Biochemist: A methionine at the end of a helix faces our antibody Fv. It belongs to the target, an archaeal HMA domain-containing protein.

Target: MLAAWAWEPELWLWNDYQKIKKLKIHMEVKKMKKKITVEGMHCASCATNIERSLKKISGVESAKVSMMTRKAIIEADEKVTDEELKKAVARAGYKAISIE

Starting Fv: VH: QVQLVQSGAEVRKPGASTKVSCKASGYTFTSSLYHWVRQAPGQGLEWMGIILDFPPFITYAQKLQGRVTMTRDTSTSTVYMELSSLRSEDTAVYYCARTSVSEDEDDSLSDYWGQGTLVTVSS VL: QSVLTQPSSVSGTPGQRVTISCSGSSSNIENEVINWYQQLPGTAPKLLIYGNSRRLSGVPDRFSGSKSGTSASLAISGLQSEDEADYYCAALDVNNFTEVFGGGTKLTVL

How should I read the comparisons?

Structural biologist: Every structure and effect here is computed, with no binding measurements behind it. Numbering is sequential along each chain. Antibody residues carry HC or LC, for heavy or light chain; the rest, like that methionine, M27, are the target's.

Biochemist: The first round is HC S108W with LC Y50V. What happens?

Structural biologist: Both original residues only graze H26. The variant is predicted to bind far more weakly and cannot be placed reliably, so the start remains the running best. Such faint contacts don't explain the loss.

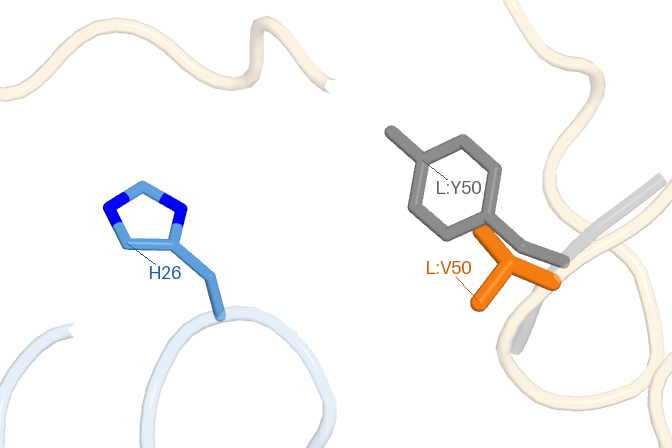
LC Y50V near H26, with the old side chain gray, the new one orange and target residues blue. In every panel, a dashed line is a polar contact in that particular model; a bond that most other predictions lack is treated as absent in the text.

Biochemist: What about LC R55E/N95E?

Structural biologist: LC R55 hydrogen-bonds to the K56 backbone and rests against S58, bonding to it through its own backbone; LC N95 brushes K24. Predicted affinity is much lower, with no dependable binding geometry. Lost arginine contacts or added negative charge could be responsible.

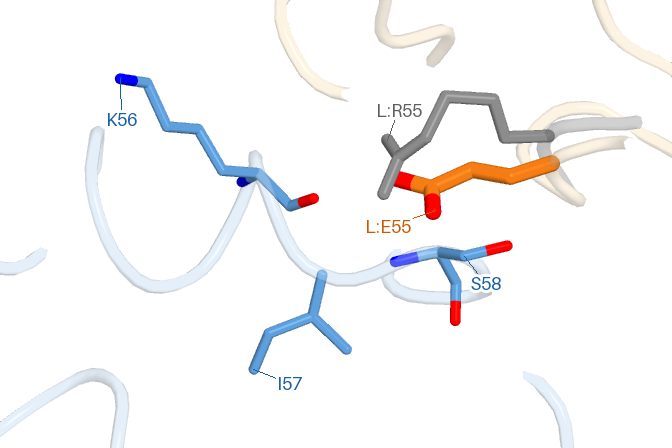
LC R55E laid onto the earlier pose, beside K56, I57 and S58.

Biochemist: And HC F54R/F57W?

Structural biologist: HC F54 lies against D16, while HC F57 has no lasting contact. Predicted affinity is about the same, so neither change is kept. The arginine adds a salt bridge to D16, and the tryptophan reaches W5 and I20. Perhaps the cost of shedding water offsets these contacts.

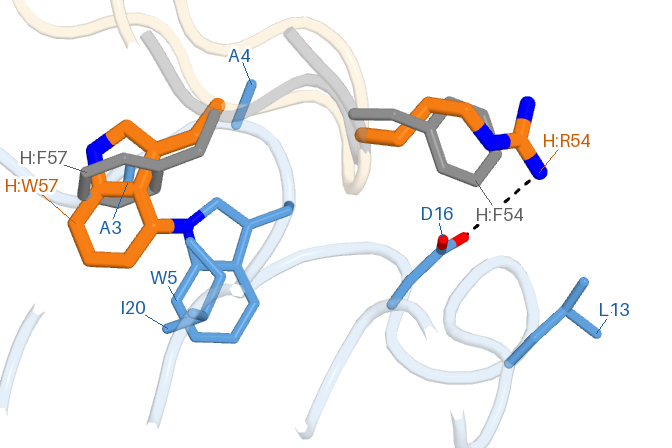
HC F54R/F57W with target residues including W5, D16 and I20.

Biochemist: What does LC G51K do?

Structural biologist: The glycine scarcely reaches V29 and E61. This change is expected to enhance affinity and enters the running best. The lysine lies along M27 and V29 and hydrogen-bonds to the backbone of H26 and E28. Carbonyls left exposed where a helix ends suit a positive side chain, which probably outweighs losses elsewhere, including the salt bridge from HC D107 to K22.

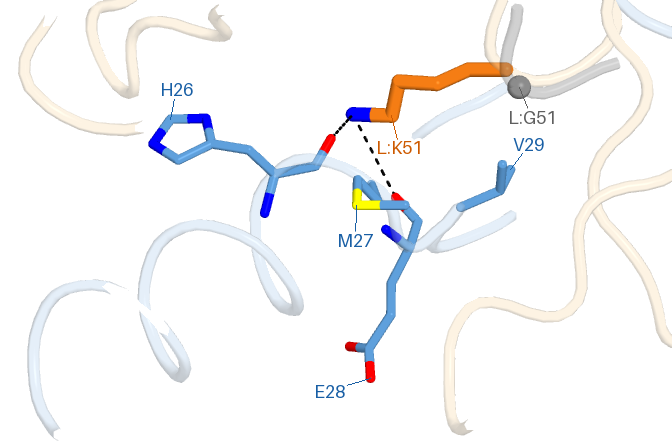
LC G51K beside H26, M27, E28 and V29.

Biochemist: On that background, how does LC R54G/F97L fare?

Structural biologist: LC R54 touches G59 and forms a salt bridge with D77; LC F97 covers L23, K24 and M27. The variant is expected to be a far weaker binder and is dropped. Its placement is uncertain. Removing the charge pair, shrinking the aromatic side chain, or both may be the cause.

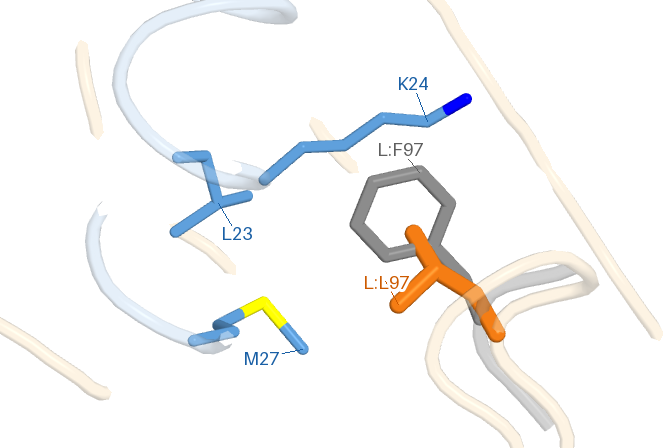
LC F97L laid onto the earlier pose, with L23, K24 and M27.

Biochemist: What about HC L109Y?

Structural biologist: In the running best, that leucine has no persistent target contact. With tyrosine the design is predicted to bind more tightly, and the change carries forward. The ring only skims M27, while LC L92 and LC F97 lose contact with it, so the contacts leave this gain unexplained.

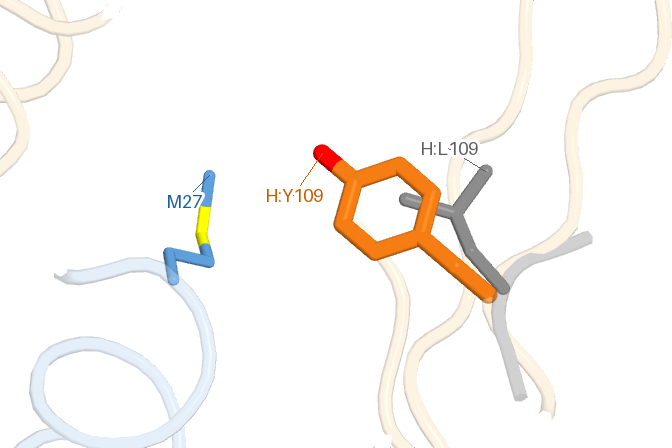
HC L109Y beside M27.

Biochemist: Next comes HC L33I with LC V94I. What follows?

Structural biologist: Both original residues rest on M27. Predicted affinity is higher, making this the running best. HC I33 spans L23 and M27, LC I94 spans M27 and E28, and HC D107 gains contact with H26. A closer nonpolar fit around the methionine is plausible, though neither change can be credited separately.

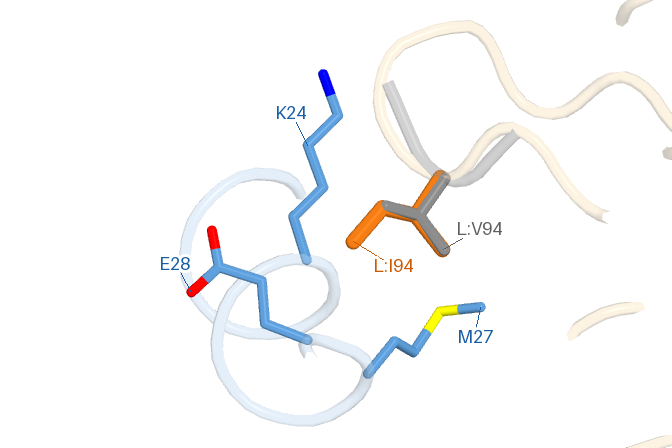
LC V94I with K24, M27 and E28.

Biochemist: And HC V101S?

Structural biologist: The valine sits against L23 and H26. Serine is expected to reduce affinity, so valine stays. The serine hardly reaches H26, HC D107 loses its hydrogen bond there, and HC L52 and HC P55 leave I20. A small polar group probably covers this helix face less well than a branched nonpolar one.

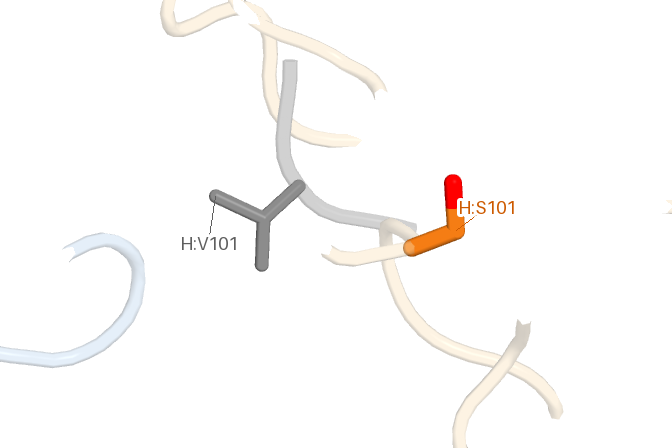
HC V101S with the old binder laid onto the new pose and no target residue close enough to draw.

Biochemist: What happens with HC Y109A and LC R54S?

Structural biologist: The tyrosine brushes M27, and the arginine pairs with D77. This variant is predicted to bind much more weakly and is set aside. No trustworthy arrangement emerges. Both rounds replacing LC R54 point toward its salt bridge mattering, but each includes another change.

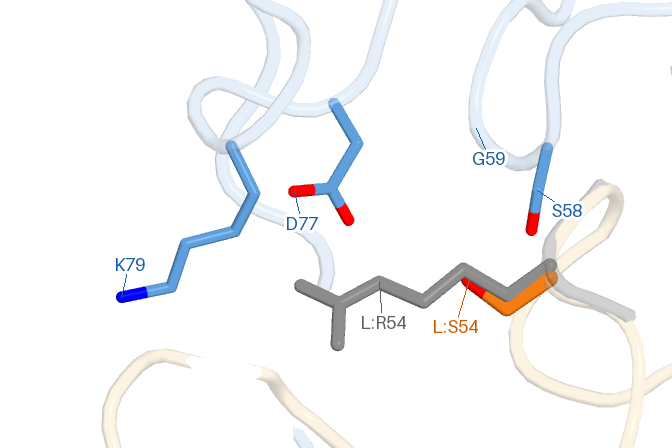
LC R54S laid onto the earlier pose, near S58, G59, D77 and K79.

Biochemist: How about LC I94L/F97V?

Structural biologist: LC I94 contacts M27 and E28, while LC F97 stretches across I20, L23, K24 and M27. Predicted affinity is lower, and the running best stands. The leucine keeps the isoleucine's contacts and adds K24, but the valine reaches only L23. Lost aromatic coverage seems the likelier cause, though the changes aren't separated.

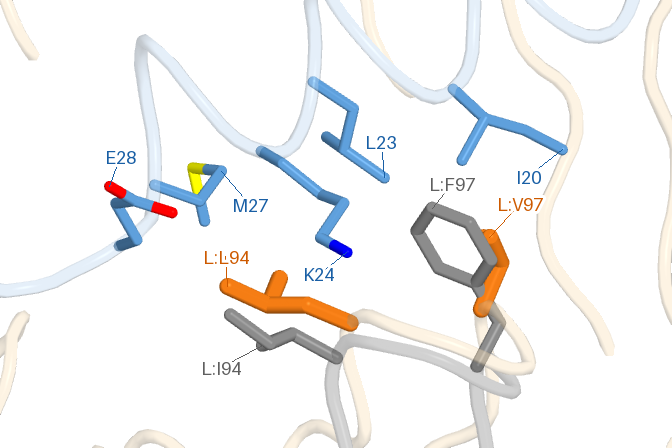
LC I94L/F97V with I20, L23, K24, M27 and E28.

Biochemist: What comes of HC P55S with LC V33I?

Structural biologist: The proline touches D16, K19 and I20; the valine touches V29. The result is expected to be a stronger binder and becomes the running best. HC S55 retains only D16, and LC I33 just grazes M27, E28 and V29. However, HC F54 gains I20 and L23, and HC V101 gains M27, so the benefit may come from neighbors settling against the helix.

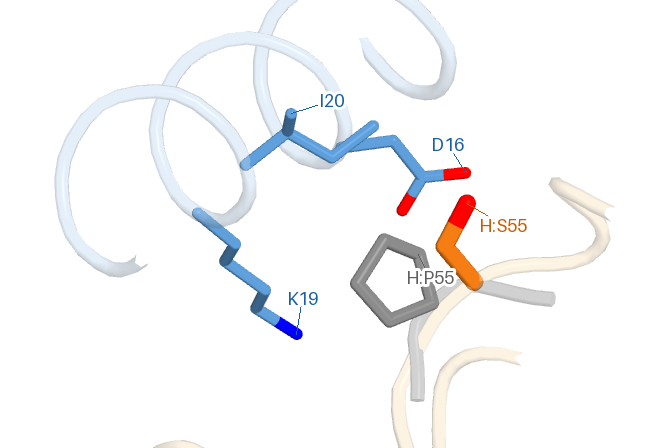
HC P55S beside D16, K19 and I20.

Biochemist: And HC S31E/I58T?

Structural biologist: HC S31 lightly touches L23, and HC I58 makes no sustained contact. Predicted affinity is essentially unchanged, so the pair isn't adopted. The replacements are similarly peripheral. Elsewhere, HC E103 gains a hydrogen bond to H26 while HC V101 and HC Y109 let go of M27, possibly an even trade.

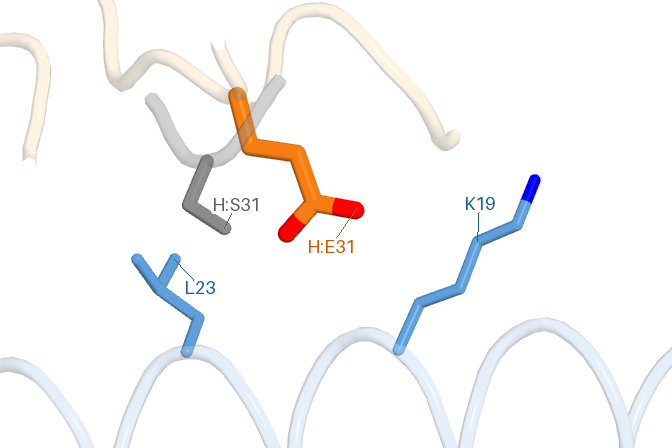
HC S31E near K19 and L23.

Biochemist: What if the pair is HC I33L/I58T?

Structural biologist: HC I33 meets L23 and M27, while HC I58 stays off the target. The variant is predicted to bind about as tightly, leaving the running best in place. Leucine retains M27 but not L23, and threonine makes no stable contact. Covering M27 may be enough at HC position 33.

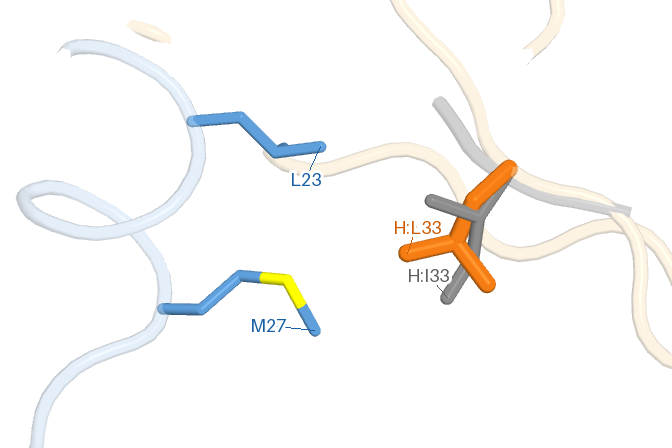
HC I33L with L23 and M27.

Biochemist: How does HC S31R/Y109F compare?

Structural biologist: The serine skims L23; the tyrosine now lies against M27 and hydrogen-bonds to its backbone. These changes are expected to leave affinity about level and aren't kept. Phenylalanine still touches M27 without that bond, while arginine hydrogen-bonds to H26. Either the hydroxyl is dispensable or the arginine compensates.

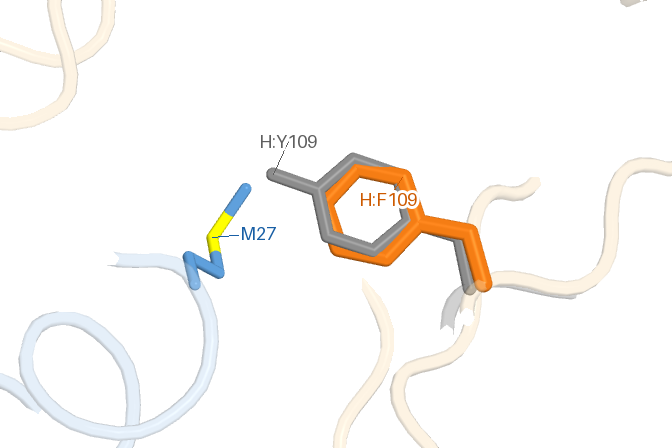
HC Y109F beside M27.

Biochemist: What about HC F54L/F57A?

Structural biologist: HC F54 covers K19, I20 and L23, and HC F57 grazes I20. Predicted affinity hardly moves, and the running best holds. Leucine only brushes D16 and K19, alanine has no regular contact, and HC S55 shifts from D16 to I20. Apparently this loop can manage without either ring.

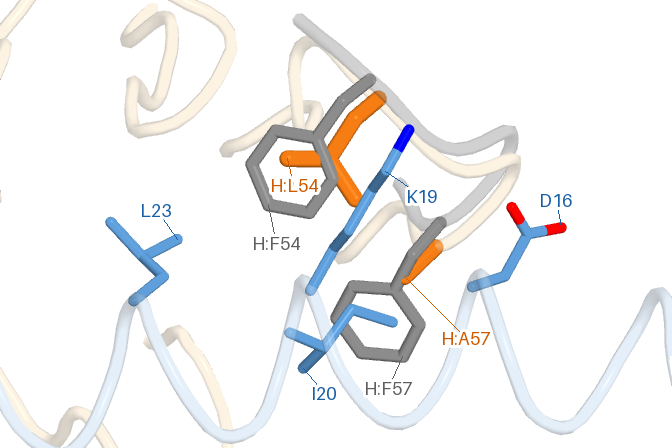
HC F54L/F57A with D16, K19, I20 and L23.

Biochemist: And HC S31E alone?

Structural biologist: The serine has just its glancing contact with L23. The variant is expected to be a comparable binder and isn't carried forward. Glutamate touches L23 just as faintly, suggesting an edge position where a charge can stay in water.

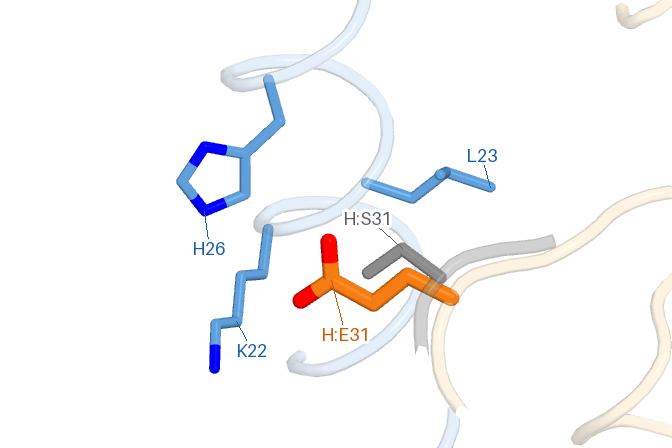
HC S31E near K22, L23 and H26.

Biochemist: What does HC I33L do by itself?

Structural biologist: Isoleucine contacts L23 and M27. Predicted affinity is much the same, so isoleucine remains. Leucine again touches only M27. This hints that LC V94I drives the earlier paired gain, although the background now differs.

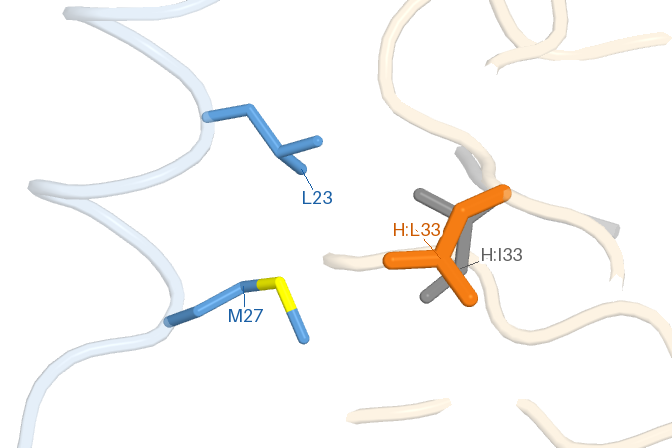
HC I33L beside L23 and M27.

Biochemist: And HC E105D with LC F97D?

Structural biologist: The backbone of HC E105 hydrogen-bonds to K79, and LC F97 lies across I20, L23 and K24. The pair is expected to reduce affinity sharply and is rejected. HC D105 has no stable contact, LC D97 forms a salt bridge with K24, and HC D107 loses its bridge to K30. The new charge pair probably cannot replace a ring over nonpolar residues, though the HC change may contribute.

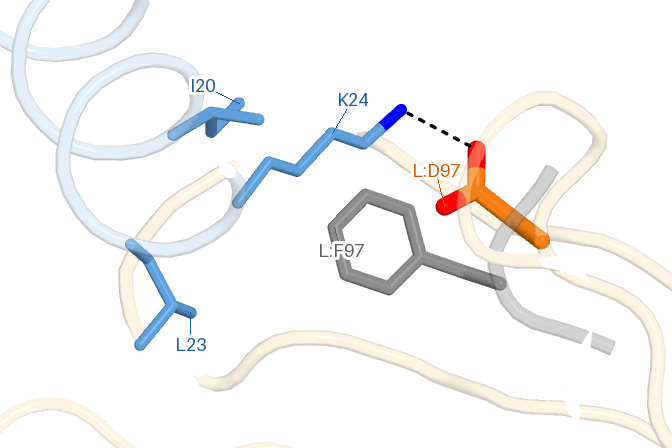
LC F97D with I20, L23 and K24.

Biochemist: Which design is best overall?

Structural biologist: The one carrying HC L33I/P55S/L109Y and LC V33I/G51K/V94I. It is predicted to bind far more tightly than the start, with a confidently modelled interface.

Its sequence: VH: QVQLVQSGAEVRKPGASTKVSCKASGYTFTSSIYHWVRQAPGQGLEWMGIILDFSPFITYAQKLQGRVTMTRDTSTSTVYMELSSLRSEDTAVYYCARTSVSEDEDDSYSDYWGQGTLVTVSS VL: QSVLTQPSSVSGTPGQRVTISCSGSSSNIENEIINWYQQLPGTAPKLLIYKNSRRLSGVPDRFSGSKSGTSASLAISGLQSEDEADYYCAALDINNFTEVFGGGTKLTVL

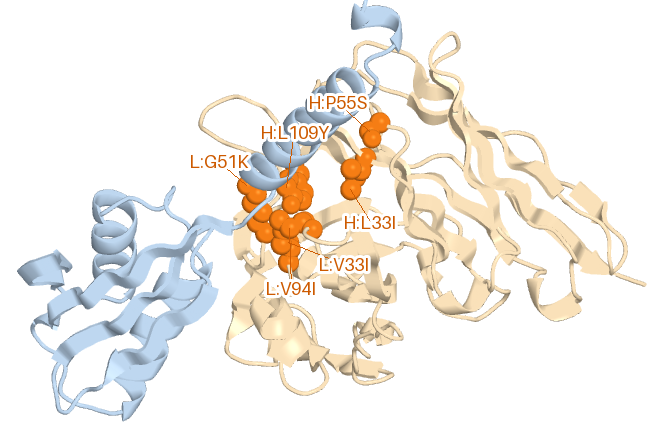
The final complex, with the target pale blue, the binder pale orange and side chains that differ from the start as orange spheres.

Biochemist: So what does this target want from a binder?

Structural biologist: The predictions favor nonpolar cover over I20, L23 and M27: an aromatic ring at LC 97, branched side chains at HC 101 and LC 94, and isoleucine or leucine at HC 33. They also favor lysine at LC 51, reaching the backbone where the helix ends, and tyrosine, or possibly phenylalanine, at HC 109. Serine at HC 55 and isoleucine at LC 33 are supported only as a pair.

Beside that patch, the modelled interface is polar. LC R54 pairs with D77, LC R55 bonds to the K56 backbone, and LC N52, LC S53 and LC K67 hydrogen-bond along G59 and E61. The predictions favor keeping both arginines and avoiding a smaller or acidic residue at LC 97, although that evidence comes from paired changes. They also disfavor serine at HC 101 and the combination of HC S108W with LC Y50V. The substitutions tried at HC 31, 54, 57 and 58 make little predicted difference, even when they add a salt bridge or hydrogen bond.